# Redesigning a nanobody against an endonuclease

Our target is an endonuclease from Candidatus Nealsonbacteria: MYWVYFLYSNSKRNVYVGCASDLKRRLKEHNDGLVESTKNRKPFTLIYKEKYDTLSLARRREDYIAPYA

Our starting nanobody, numbered sequentially along its chain, is: QVQLVESGGGLVQAGGSLRLSCAASGFTSSINLMGWYRQAPGKEREFVAAIFSRNGNTYYADSVKGRFTISRDNAKNTVYLQMNSLKPEDTAVYYCAVVNFRVADPGGAYAYWGQGTQVTVSS

Whenever we say that a change helps, hurts or makes no difference, that outcome, like the structure behind it, is computed rather than measured.

## 1. A111K

Let's begin in the binder's CDR3 loop with A111K. The original alanine rests against the target's Tyr8 and shares a backbone hydrogen bond with its Arg13. The substitution is expected to hurt badly. No reliable binding arrangement emerges for this mutant, and we can only infer that a long, charged lysine fits poorly where a methyl group sat.

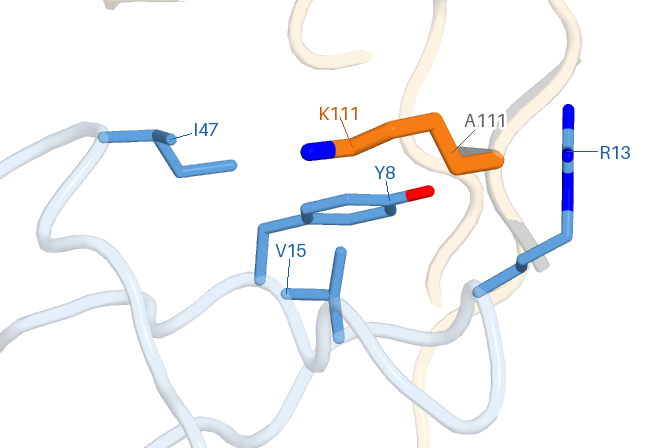
A111K laid onto the earlier design's pose, with the old side chain gray, the new one orange, and target Tyr8, Arg13, Val15 and Ile47 blue. Dashes in these pictures mark polar contacts in a single prediction; some don't hold up in repeat predictions, and the text doesn't count them.

## 2. F52L

Now to CDR2, where F52L replaces a ring nestled against the target's Phe6, Tyr48 and Ile65. This is expected to hurt a great deal. Leucine only grazes Tyr48, and contacts slip elsewhere, including the hydrogen bond from binder Arg102 to the backbone of target Tyr64. Being hydrophobic is apparently not enough: this patch seems to need the ring's reach and flat face.

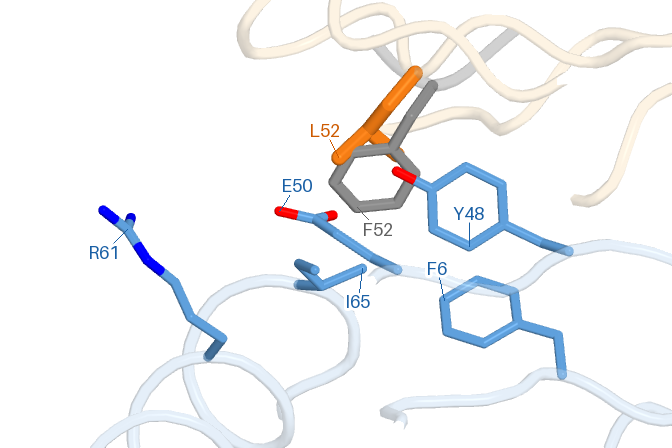
F52L beside target Phe6, Tyr48, Glu50, Arg61 and Ile65.

## 3. R54L

Staying in CDR2, R54L changes an arginine that just brushes the target's Tyr64. The substitution is expected to help. Leucine settles against both Arg61 and Tyr64 on a target helix, plausibly adding nonpolar contact while removing a positive charge from beside another. We carry R54L forward in the best design so far.

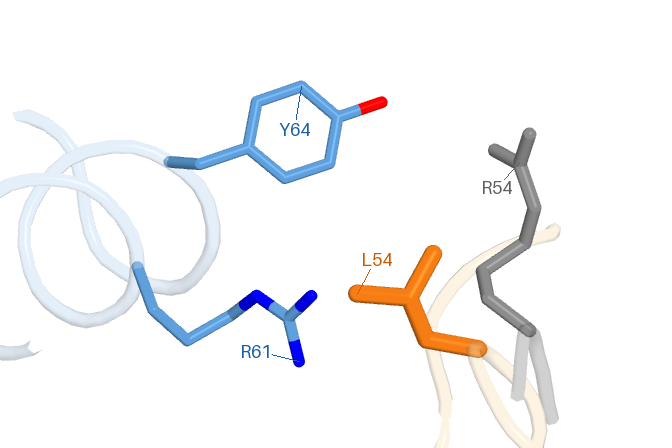
R54L with target Arg61 and Tyr64.

## 4. L33K

What about CDR1? L33K alters a leucine that lies against the target's Phe6, Ile47 and Tyr48. Lysine is expected to hurt severely, and the mutant cannot be placed on the target with confidence. The likely problem is the cost of burying a charge among hydrophobic side chains.

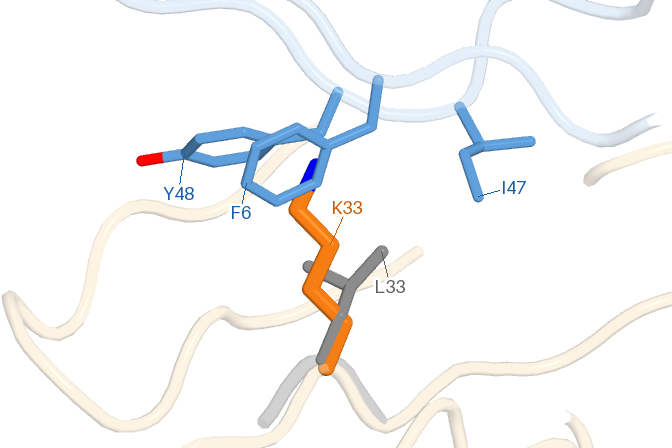
L33K laid onto the earlier design's pose, near target Phe6, Ile47 and Tyr48.

## 5. L33D and G107M

This mutant pairs L33D, at that same hydrophobic patch, with G107M in CDR3, where glycine lightly touches the target's Asn14. Together they are expected to hurt greatly. The complex is too uncertain to inspect. A buried aspartate would echo the trouble with lysine, but losing a flexible glycine could also matter, and we cannot separate the two.

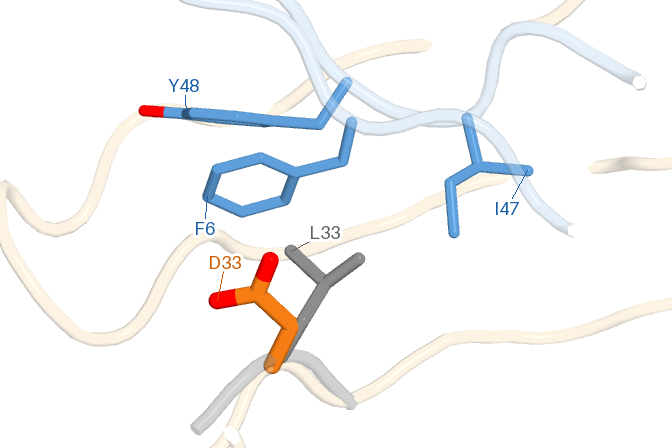
L33D laid onto the earlier design's pose, with target Phe6, Ile47 and Tyr48.

## 6. P106S

Next, P106S replaces a CDR3 proline that has no lasting contact with the target. It is expected to help. Serine has no lasting contact either, so the contacts don't explain the gain; perhaps releasing proline's backbone constraint lets the loop sit more comfortably. P106S joins R54L in the best design so far.

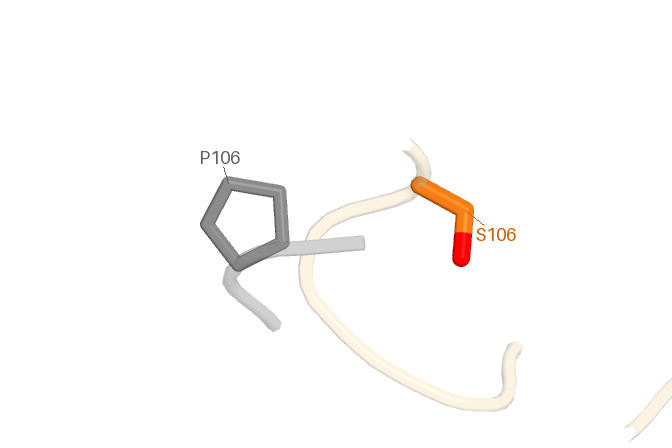
P106S with the old binder laid onto the new pose and no target residue close enough to draw.

## 7. N55L

Back in CDR2, N55L exchanges an asparagine that hydrogen-bonds to the target's Tyr48 and Glu50. The exchange is expected to hurt badly. Leucine finds no steady partner on the target. It is about the size of asparagine, but its side chain cannot form hydrogen bonds, which suggests that the polar amide is what counts.

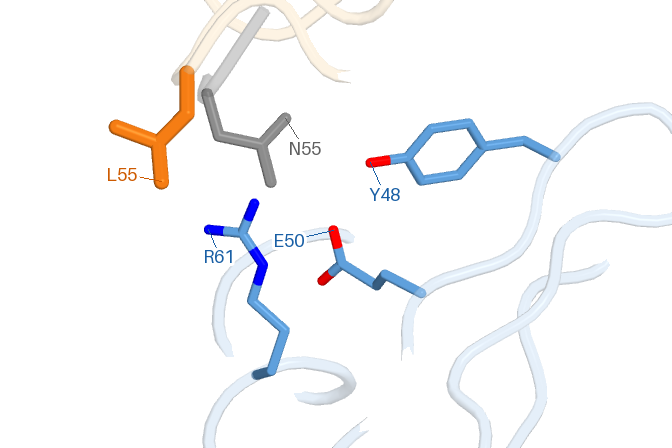
N55L near target Tyr48, Glu50 and Arg61.

## 8. F52L and N57H

Here F52L returns alongside N57H. In the binder's CDR2, Phe52 meets the target's Phe6, Tyr48 and Ile65, while Asn57 both leans on that tyrosine and hydrogen-bonds to it. The pair is expected to hurt severely, and yields no dependable model of the complex. F52L alone is very damaging in the starting design and may suffice here, so we learn little about histidine.

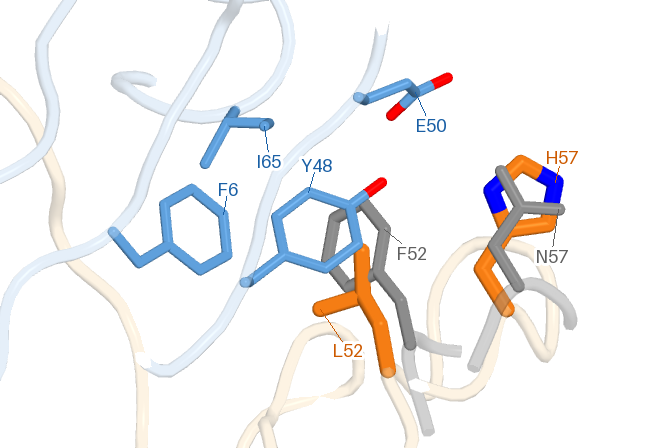
F52L and N57H with target Phe6, Tyr48, Glu50 and Ile65.

## 9. V99I

V99I adds a single carbon to a CDR3 valine that touches the target's Val15. Relative to the best design so far, it is expected to hurt. Isoleucine still touches Val15, but the backbone hydrogen bond between binder Ala111 and target Arg13 disappears. The extra bulk may nudge the loop without earning a new contact in return.

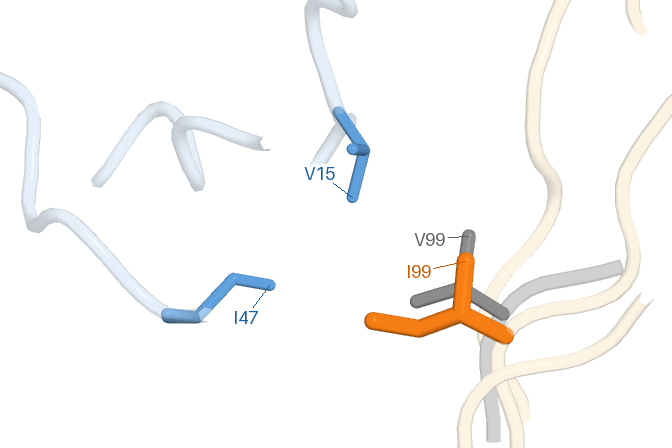
V99I beside target Val15 and Ile47.

## 10. L33F

With L33F, we put an aromatic ring in place of the CDR1 leucine that contacts target Phe6, Ile47 and Tyr48. The ring is expected to hurt a great deal, and no convincing bound arrangement is found. Charge cannot be the reason this time. Taken together, the mutants at this position suggest a snug site that selects for shape as well as hydrophobicity.

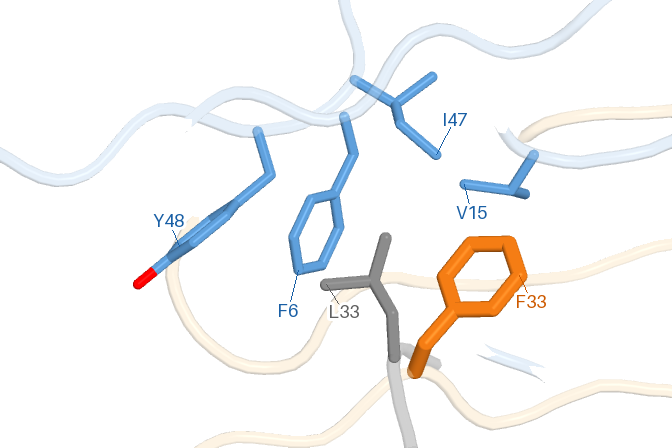
L33F among target Phe6, Val15, Ile47 and Tyr48.

## 11. N57T

N57T changes the CDR2 asparagine that lies along target Tyr48 and forms a hydrogen bond with it. Threonine is expected to hurt greatly. We have no trustworthy structure to read, but a shorter, branched side chain, though still polar, probably cannot reproduce the amide's reach and geometry.

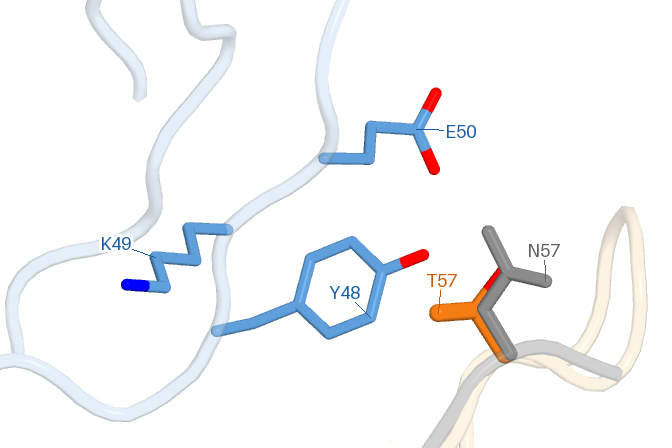
N57T laid onto the earlier design's pose, near target Tyr48, Lys49 and Glu50.

## 12. N55W

Now consider N55W, at the CDR2 asparagine whose hydrogen bonds go to target Tyr48 and Glu50. This substitution is expected to hurt severely. Tryptophan reaches the target's Arg61 but makes neither hydrogen bond. As with leucine, losing those polar links seems costly, and the new contact apparently cannot repay it.

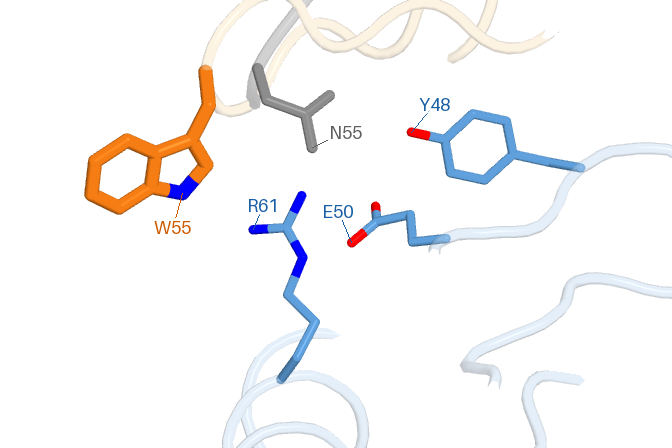
N55W with target Tyr48, Glu50 and Arg61.

## 13. F101W

In CDR3, F101W enlarges a ring that sits among the target's Phe6, Val15, Val17 and Ile65. The larger ring is expected to hurt badly. Notice that tryptophan touches the very same residues, so the contacts alone don't account for this. One possibility is that it fits this hydrophobic cluster only with strain.

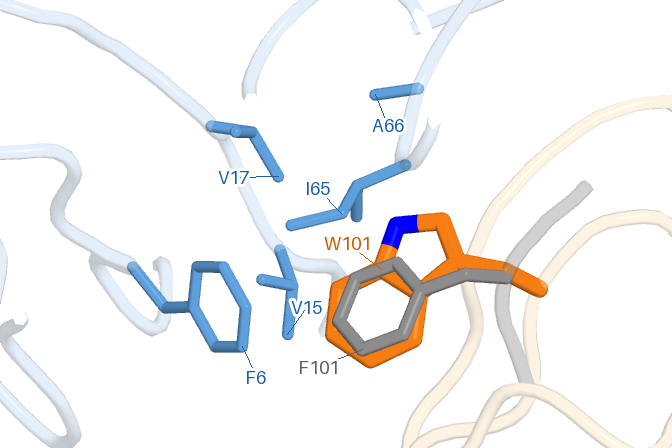
F101W among target Phe6, Val15, Val17, Ile65 and Ala66.

## 14. Y59M

Y59M replaces a CDR2 tyrosine lying across a target strand, from Leu46 through Lys49. Methionine is expected to hurt greatly. It retains only Leu46 and Tyr48, and binder Asn57 loses its hydrogen bond to target Tyr48. The broad ring probably covers the strand, and steadies its neighbor, better than a slender, flexible chain can.

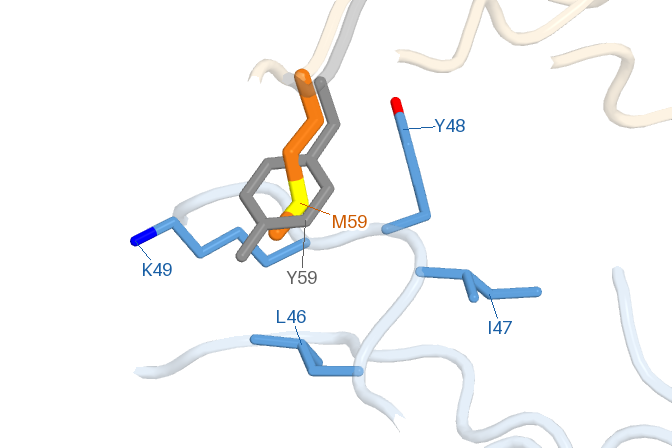
Y59M alongside target Leu46, Ile47, Tyr48 and Lys49.

## 15. S30D and R102Y

This mutant combines S30D in CDR1 with R102Y in CDR3. The serine has no persistent target contact; the arginine rests on target Tyr64 and Ile65 and hydrogen-bonds to the backbone of each. The combination is expected to hurt.

Aspartate likewise finds no partner. Tyrosine keeps most of arginine's contacts and adds target Pro67, but the backbone bond to Ile65 goes, as does that between binder Ala111 and target Arg13. Those losses may explain the outcome, though neither substitution is tested alone.

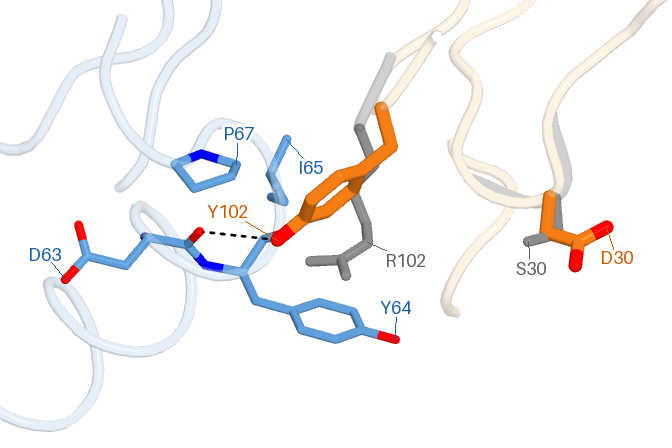
R102Y and S30D with target Asp63, Tyr64, Ile65 and Pro67.

## 16. L54P and V99P

Next come L54P, where the CDR2 leucine meets target Arg61 and Tyr64, and V99P, where the CDR3 valine meets target Val15. These substitutions are expected to hurt severely, and the binder's placement becomes uncertain. Proline restricts the backbone and removes a hydrogen-bond donor, so either substitution, or both, could distort a binding loop.

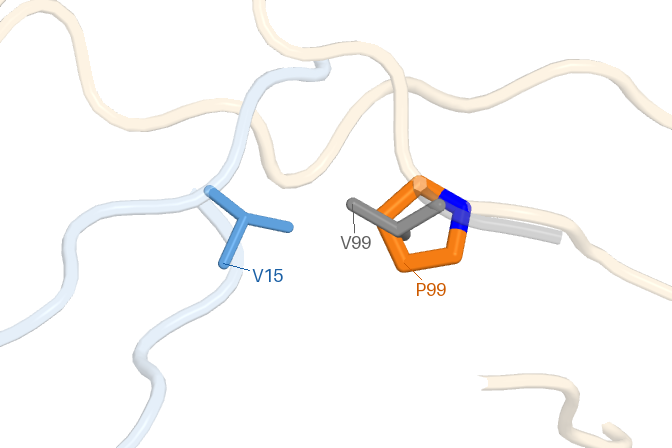
V99P laid onto the earlier design's pose, beside target Val15.

## 17. V99I and A109I

Now V99I comes with A109I, also in CDR3. Both original residues engage the target's Val15, valine through side-chain contact and alanine through a backbone hydrogen bond. Together, the substitutions are expected to help.

Binder Ile109 keeps that bond and now joins Ile99 against target Val15, while binder Arg102 picks up target Pro67. The bond from binder Ala111 to target Arg13 is again lost. Since V99I alone is unfavorable in the same background, the gain points to A109I, probably through its added hydrophobic contact, though we never see it without V99I. Both enter the best design so far.

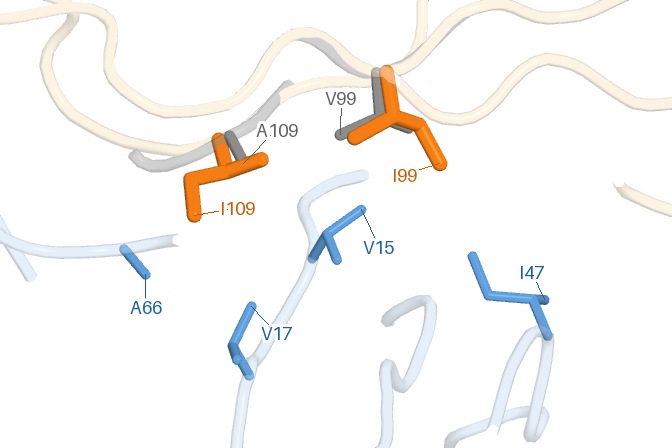
A109I and V99I with target Val15, Val17, Ile47 and Ala66.

## 18. F52P

F52P takes us back to the CDR2 ring that contacts target Phe6, Tyr48 and Ile65. Proline is expected to hurt a great deal. It reaches only Tyr48, and its neighbors' contacts shift: binder Leu54 leaves target Arg61, and binder Asn57 gains a backbone hydrogen bond with target Tyr48 but loses its packing there and its bond to target Glu50. As with leucine, a smaller side chain seems unable to span this patch.

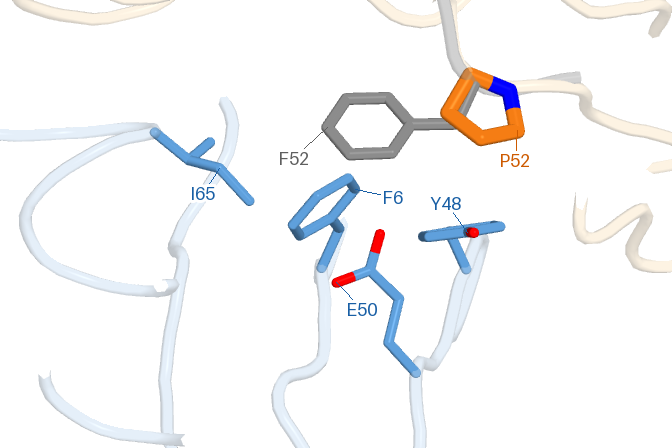
F52P near target Phe6, Tyr48, Glu50 and Ile65.

## What this target wants from a binder

The best design overall carries R54L, V99I, P106S and A109I: QVQLVESGGGLVQAGGSLRLSCAASGFTSSINLMGWYRQAPGKEREFVAAIFSLNGNTYYADSVKGRFTISRDNAKNTVYLQMNSLKPEDTAVYYCAVINFRVADSGGIYAYWGQGTQVTVSS

Together these substitutions are expected to help greatly relative to the start, and the interface is predicted with confidence.

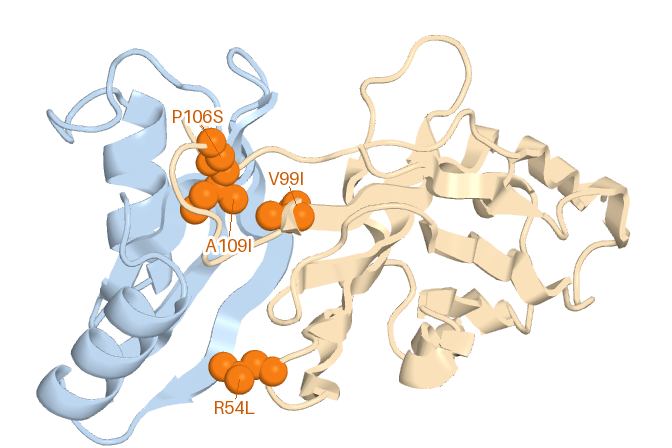
The whole final complex, with the target pale blue, the binder pale orange and the side chains that differ from the start as orange spheres.

So what should we take away? The predictions favor closely fitted hydrophobic side chains over the target's Phe6, Val15, Ile47, Tyr48 and Ile65. On the binder, that means leucine at 33, phenylalanine at 52 and 101, and tyrosine at 59. Beside them, the predictions favor asparagine at binder positions 55 and 57, offering hydrogen bonds around target Tyr48 and Glu50.

The modelled gains come from extending that surface, with binder Leu54 against the target's helix and binder Ile109, accompanied by Ile99, against target Val15. Serine is also preferred to proline at binder position 106, for reasons the contacts don't reveal.

What the predictions disfavor is charge at binder positions 33 and 111, extra bulk at 33 and 101, loss of the rings at 52 and 59, and replacement of those two asparagines. Even conservative substitutions in this core are expected to hurt, so the favored approach is to preserve it and add nonpolar contact from nearby side chains that contribute little.